The target is the ribonuclease VapC: MTPAATRGLLDTSVFIASESGRPLLADLLPDESVVSAITIGELQAGVLTAADVDVRARRLATLEAVADIEILAVDAHVAAAWAMLRVHLAERGRRINVNDLWIAATALANAVPVVSQDDDFAPLEGAGGLQVIRV

The starting design is a 92-residue helical minibinder: GAREALKAELKKVYEEKLAAYRQIMKDLYDTFPNADKRADFLERLWRGEISDDDEDDDGLTEAQKALFLSYATQGFAAFMNVIKAKKAWKAV

A model of the two together, with the target as the first chain:
Amino acid sequence: MTPAATRGLLDTSVFIASESGRPLLADLLPDESVVSAITIGELQAGVLTAADVDVRARRLATLEAVADIEILAVDAHVAAAWAMLRVHLAERGRRINVNDLWIAATALANAVPVVSQDDDFAPLEGAGGLQVIRV
Amino acid sequence: GAREALKAELKKVYEEKLAAYRQIMKDLYDTFPNADKRADFLERLWRGEISDDDEDDDGLTEAQKALFLSYATQGFAAFMNVIKAKKAWKAV
């Protein structure tokens, strides 16, 4: 088991898993949870694209709850981290989802681990010191 | 002192929220023990592919689908309460 961190950036998969009733290892959550502006964008896109009113209402409730968490911006420091991580992946012939790359870059630039429900961040683990915690 | 007493009370609140989250998830798992049906319904729920006419595709009745959704909704709210309570405890 990975020990709990003081701060950790929860990626979008954590909230989607929780909204859908998948069990999470909640005792492994960091002391302080933060989120990426990219995650806010992903959740908002889910609200905007929902055709069914009950689905839209549920996605909006999720977005509102998550928006109360501290949101880390995408700035030039994050962009520099993004470039390094992109080169890291390219050198190894690997690809990940574009939004996940920006989320990882946000975490790296802020020196916090990515907290994730799945293995999507595995190709980036250790790059530039990036830490990944699975919950 | 007063700070120590507040921190202890906030830790207790955090532990209560974590226990509540775990109990809701346990109830969901005990009520819907078939992993394949849970996974299929969860994916369809997220994608917005659940309709009134879909009731037998995943092997769940309409009553079972409603109960599942109720557990999932409670679980999400409880999860968010864990996040908030831990932050409050650790801020002291």
């Amino acid at each position: 088991m990975t020990p709990a961190a003081t701060r950790g950036l929860l990626d979008t998969s954590v909230f989607i898993a929780s909204e859908s009733g998948r069990p999470l290892l909640a005792d492994l959550l960091p002391d302080e949870s933060v989120v990426s502006a990219i995650t806010i964008g992903e959740l908002q896109a889910g609200v905007l694209t929902a055709a069914d009113v009950d689905v839209r209402a549920r996605r909006l409730a999720t977005l509102e709850a998550v928006a109360d968490i501290e949101i880390l911006a995408v700035d030039a420091h994050v962009a520099a981290a993004w470039a390094m991580l992109r080169v890291h992946l390219a050198e190894r012939g690997r690809r990940i989802n574009v939004n996940d790359l920006w989320i990882a870059a946000t975490a790296l630039a802020n020196a916090v681990p990515v907290v994730s429900q799945d293995d999507d961040f595995a190709p980036l683990e250790g790059a530039g010191g990036l830490q990944v915690i699975r919950v | 002192g007063a700070r120590e007493a507040l921190k202890a009370e906030l830790k207790k609140v955090y532990e209560e929220k974590l226990a509540a989250y775990r109990q809701i998830m346990k109830d969901l798992y005990d009520t819907f023990p078939n992993a394949d049906k849970r996974a299929d319904f969860l994916e369809r729920l997220w994608r917005g592919e659940i309709s009134d006419d879909d009731e037998d595709d995943d092997g769940l009745t309409e009553a079972q689908k409603a109960l599942f959704l109720s557990y999932a909704t409670q679980g999400f709210a409880a999860f968010m309460n864990v996040i908030k309570a831990k932050k409050a405890w650790k801020a002291v």

The site centres on the target's helical stretch S13–S20, the G21–L24 loop and the residues that follow through S33. The target helix bearing R58, R59, T62 and A65 also contributes, as do L43, G46, I69 and D118.

Every structure and binding effect described here is computed rather than measured. Each step changes binder residues in the running best, initially the starting design.

## Step 1: F79W

Binder F79, in helix 3, nestles among target V14, S18, L24 and L29. In which direction does F79W push predicted binding?

Steeply downward. The variant cannot be placed on the target with confidence, perhaps because the larger ring overfills this mostly hydrophobic pocket.

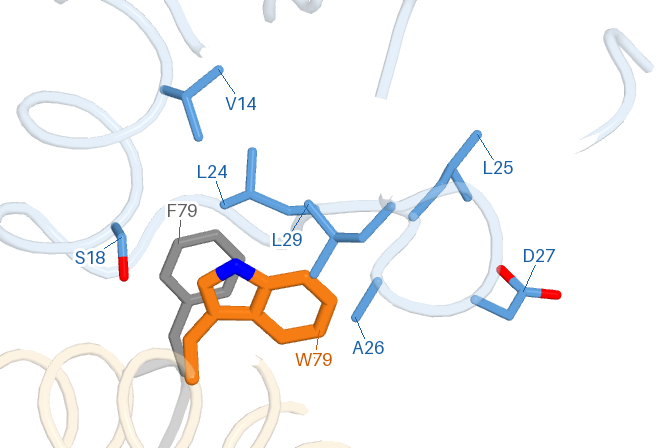
F79W is overlaid on the earlier pose near target V14, S18, L24 and L29, with the old side chain gray, the new one orange and target residues blue. The close-ups each come from a single predicted structure, whose polar contacts are dashed; only those that persist from model to model count as bonds in the text.

## Step 2: M25L + L69A

Binder M25, in helix 1, lies against target G21, R22 and P23, while L69 in helix 3 grazes target R58. Is M25L + L69A predicted to help or harm binding?

It helps, and both changes are kept. L25 retains target G21 and P23, and A69 has no lasting contact. Binder Y29 and W46 gain hydrogen bonds to the target's G21 backbone and E19, respectively. Leucine may fit the loop better, but neither change is tested alone.

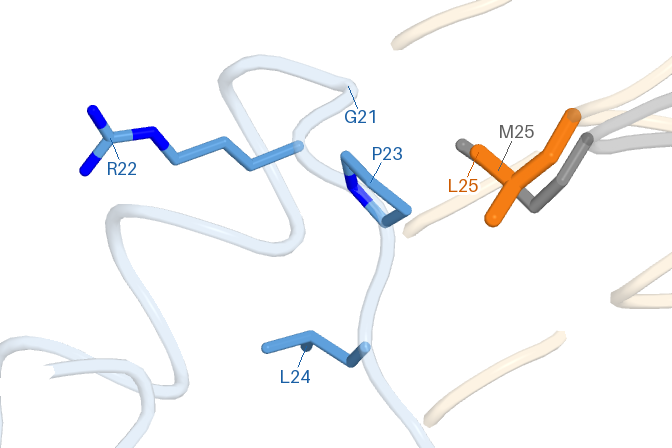
M25L is shown beside target G21, R22, P23 and L24.

## Step 3: A39V

Binder A39, in helix 2, makes no consistent target contact. Is modelled binding up, down or flat after A39V?

Far up, and V39 joins the running best. It presses against target S20, G21 and R22, and binder D40 gains a salt bridge to that arginine, though Y29 loses its hydrogen bond. Valine's extra methyl groups probably fill a gap beside the loop.

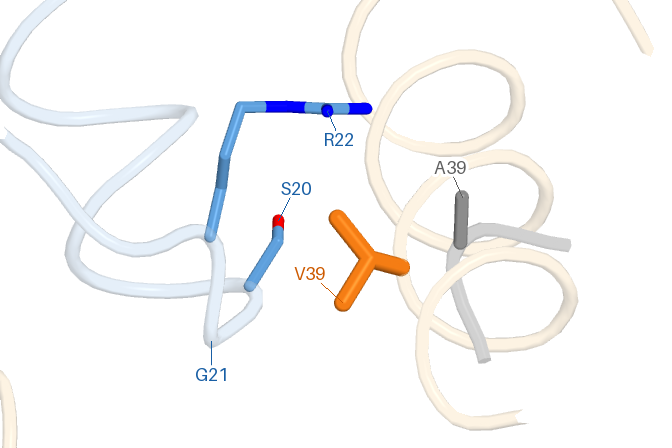
A39V is shown with target S20, G21 and R22.

## Step 4: W46R + R47F

In helix 2, binder W46 contacts target I16, L43, G46 and R59 and hydrogen-bonds to E19. Binder R47 meets target I16 and forms a salt bridge with D118. Does W46R + R47F tend to improve or spoil predicted binding?

It seems to do neither, and is not adopted. Both new residues touch target I16, and R46 pairs with target E19 while sitting near positively charged R59. The new salt bridge may offset that repulsion and the lost contacts.

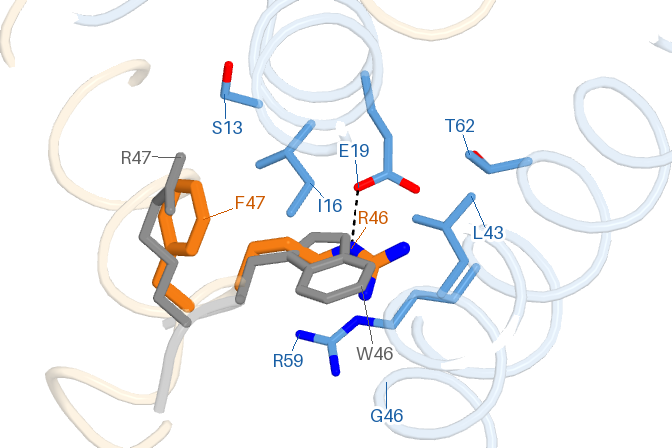
W46R + R47F is shown among target I16, E19, L43 and R59.

## Step 5: A72L + K87A

In helix 3, binder A72 brushes target S18–G21, while binder K87 makes a backbone hydrogen bond with target D31 and a salt bridge with E32. Were the binder to carry A72L + K87A, how would it fare?

Far worse than the running best, by prediction. L72 still only skims the target, and A87 loses both interactions. Losing lysine's charge is a plausible cause, but leucine's bulk cannot be excluded.

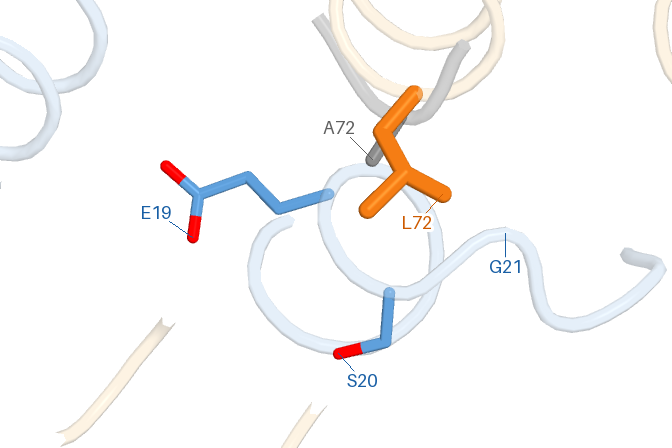
A72L is shown near target E19, S20 and G21.

## Step 6: R47Y

Binder R47 touches target I16 and pairs with D118. Would R47Y be preferred over the running best?

No, the running best is predicted to bind far better. Y47 merely grazes target R59, and binder V39 loses its hold on target S20–R22. The missing salt bridge seems an incomplete explanation, since F47 is tolerated alongside R46.

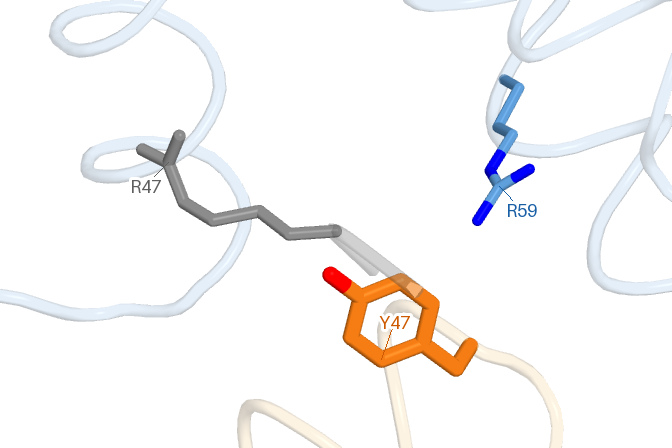
R47Y is shown near target R59, with the old binder overlaid on the new pose.

## Step 7: L42F

Binder L42, in helix 2, rests on target S20. In which direction does L42F push computed binding?

Nowhere much, so leucine stays. F42 meets the same serine, suggesting that the ring fits but adds little.

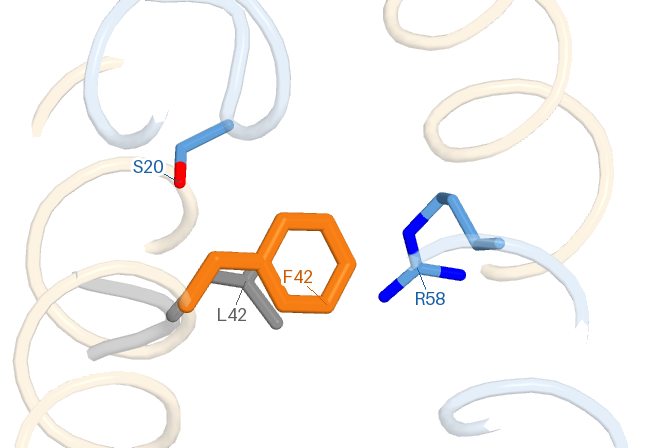
L42F is shown with target S20 and R58.

## Step 8: Y14G + E43L

Binder Y14, in helix 1, lightly touches target A26 and D27. E43, in helix 2, contacts target I16 and forms a salt bridge with target R22. Does Y14G + E43L help or harm predicted binding?

It harms it greatly, leaving no reliable placement. Glycine may destabilize the helix, and leucine cannot pair with arginine, but their effects are not separated.

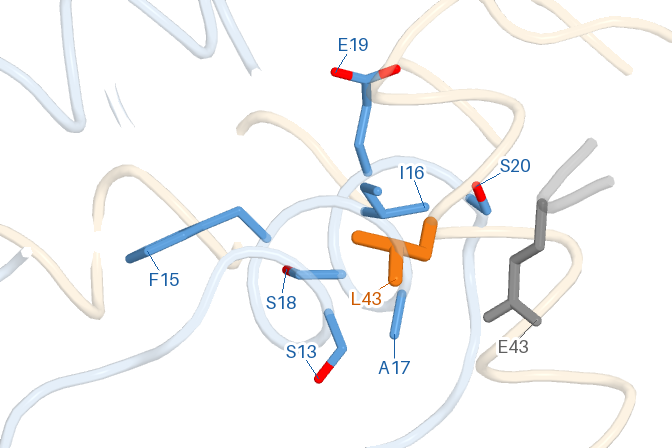
E43L is overlaid on the earlier pose near target I16, A17 and S20.

## Step 9: Y29R

Binder Y29, in helix 1, leans on target P23. Is predicted binding up, down or flat after Y29R?

Down. R29 hydrogen-bonds to the target's G21 backbone, but the binder shifts, and its Y21 loses a hydrogen bond to the target's L24 backbone. An aromatic ring against proline may help maintain the alignment.

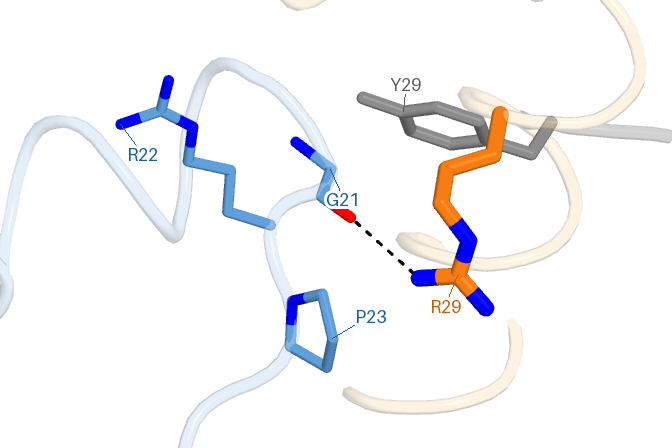
Y29R is shown beside target G21, R22 and P23.

## Step 10: F79Y

Binder F79 now sits among target V14, S18, L24, A26 and L29. Is F79Y expected to improve or spoil binding?

To spoil it badly, and no trustworthy bound arrangement emerges. Together with F79W, this suggests that the pocket resists added bulk or polarity, even one hydroxyl.

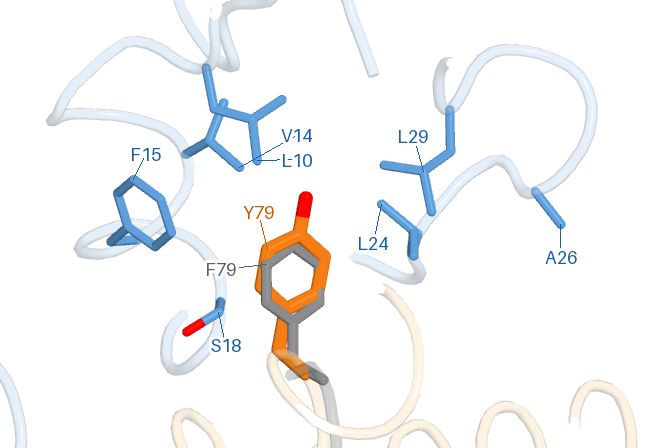
F79Y is shown among target V14, S18, L24, A26 and L29.

## Step 11: L45V

Binder L45, in helix 2, just reaches target R59. How would a binder carrying L45V fare in the prediction?

About on par with the running best, which stands. V45 also only brushes that arginine, so this side chain probably contributes little.

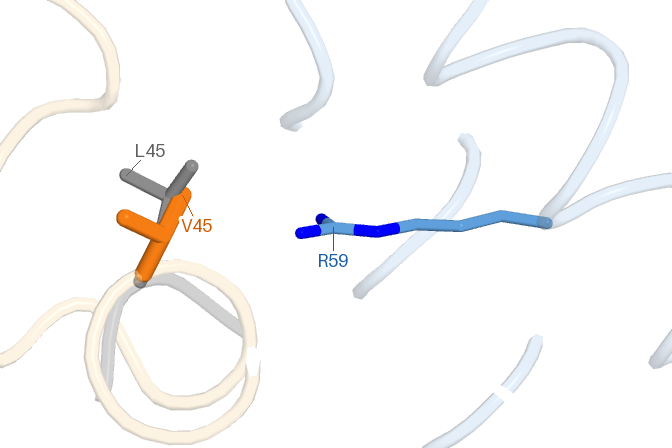
L45V is shown near target R59.

## Step 12: T73K

Binder T73, in helix 3, has marginal contact with target R58. Would T73K be preferred for engaging the target?

No, predicted binding is about equal, and threonine stays. K73 makes no persistent contact, perhaps because it turns toward solvent.

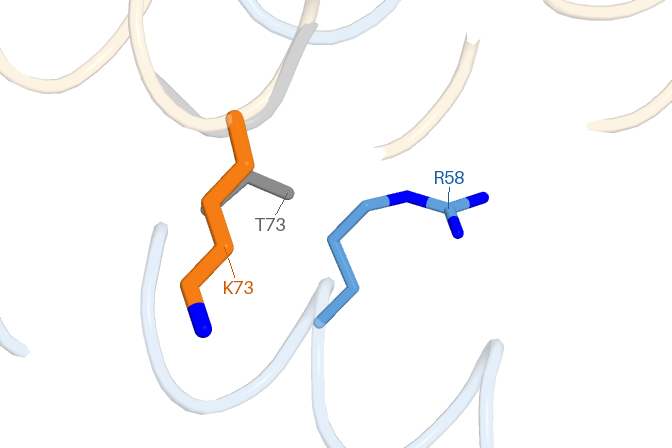
T73K is shown near target R58.

## Step 13: M80Q

Binder M80, in helix 3, lies against target F15, A65 and I69. Which way does M80Q push modelled binding?

Sharply downward. Q80 loses target I69, the binder shifts, and its Y21 again loses the backbone hydrogen bond. A polar amide probably suits this hydrophobic patch poorly.

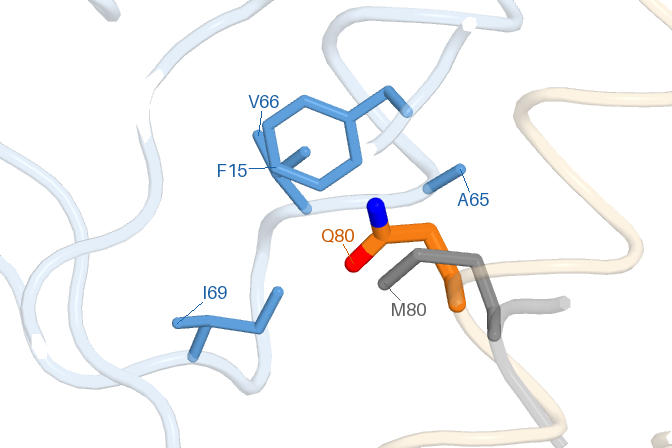
M80Q is shown with target F15, A65, V66 and I69.

## Step 14: L42H + L45D

Binder L42 contacts target S20, and binder L45 skims target R59. Does L42H + L45D help or harm computed binding?

Neither, really, and the pair is not kept. D45 gains a salt bridge and a backbone hydrogen bond with target R59, while H42 scarcely reaches target S20. The cost of stripping water from the charges may cancel the gain.

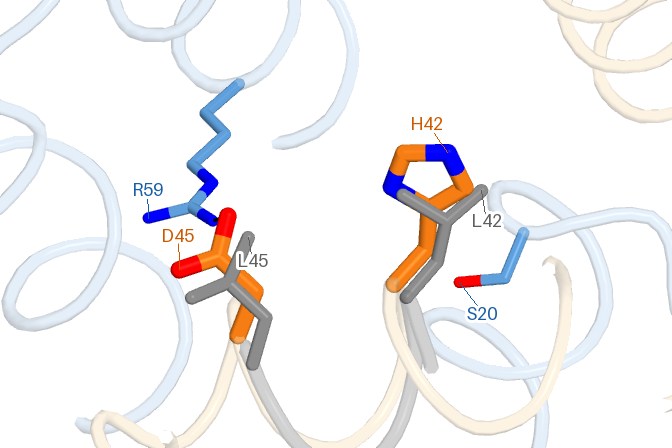
L42H + L45D is shown with target S20 and R59.

## Step 15: L42A

Binder L42 still rests on target S20, one helical turn from binder V39. Is predicted binding up, down or flat after L42A?

Far down. A42 keeps the serine contact, but V39 loses target S20–R22. Since phenylalanine is tolerated, as is histidine alongside D45, bulk here may support the neighbouring packing.

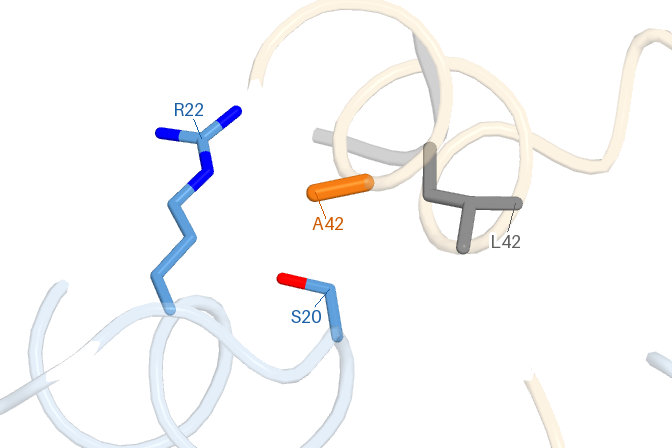
L42A is shown with target S20 and R22.

## Step 16: A72T

Binder A72 only brushes target S18–G21. Does A72T tend to improve or spoil modelled binding?

Apparently neither, so alanine stays. T72 settles against target S20 and G21 and hydrogen-bonds to R58, while binder L28 loses target G21. The added contacts bring no evident benefit.

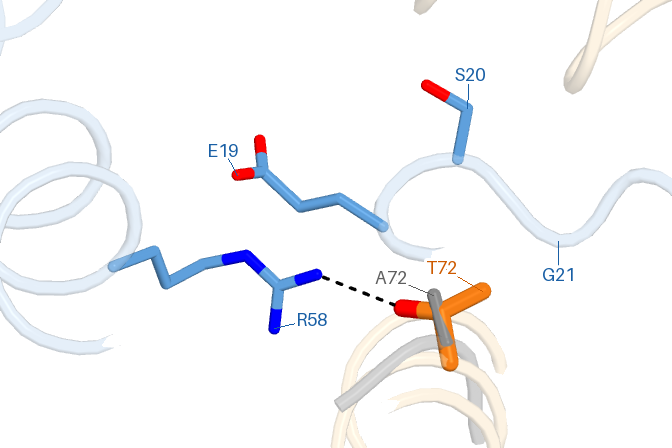
A72T is shown among target E19, S20, G21 and R58.

## Step 17: W46Q + F76Q

Binder W46 spans target I16, E19, L43, G46 and R59, while F76 in helix 3 covers target S18, E19, T62 and A65. How would a binder carrying W46Q + F76Q fare?

Far worse than the running best, the prediction says. Q46 keeps only target I16, Q76 hydrogen-bonds to target T62 but loses A65, and binder V39 disengages. Lost aromatic surface is a likely cause, though neither change is isolated.

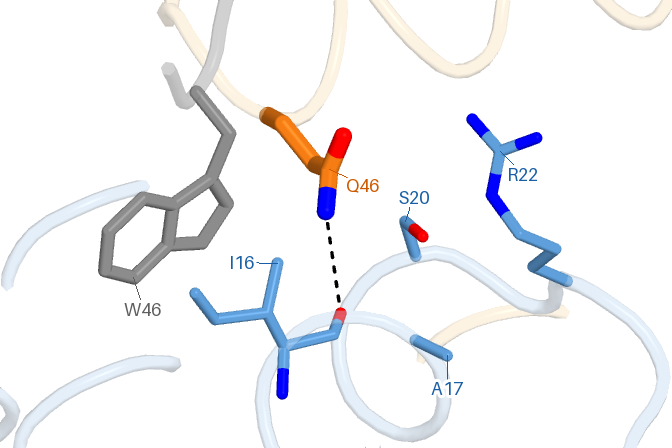
W46Q is shown near target I16, A17, S20 and R22, with the old binder overlaid on the new pose.

## What the predictions favor

The overall best carries M25L + A39V + L69A and is predicted to bind far better than the start, with a confidently modelled interface: GAREALKAELKKVYEEKLAAYRQILKDLYDTFPNADKRVDFLERLWRGEISDDDEDDDGLTEAQKALFASYATQGFAAFMNVIKAKKAWKAV

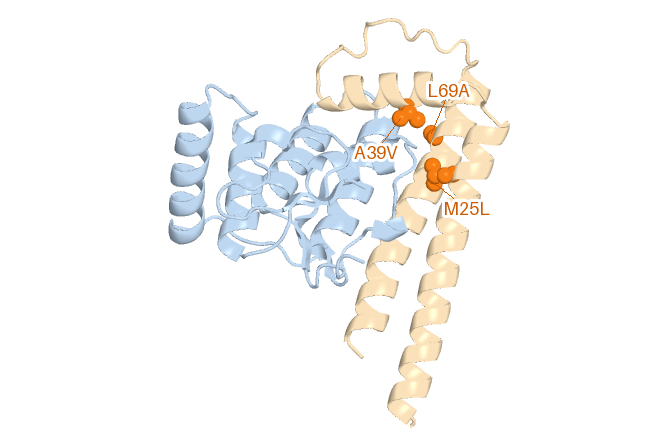
The final complex is shown with the target pale blue, the binder pale orange and the changed side chains as orange spheres.

On binder helix 3, the predictions favor closely fitted hydrophobic side chains: F79 in the pocket around target V14, L24 and L29, and M80 against target F15, A65 and I69. Along target S20–P23, they favor compact, branched V39, aromatic Y29 and something larger than alanine at binder position 42. Binder R47 is preferred to tyrosine. Binder L25, E43, W46, F76 and K87 also carry the modelled interface, though their value is inferred only from paired changes.

Binder positions 45 and 73 tolerate the replacements tried, and 72 accepts threonine, but added polar bonds to target R58 or R59 bring no clear predicted gain. The predictions argue against enlarging F79, putting glutamine at 80 or arginine at 29, and any change that pulls V39 away from the target loop.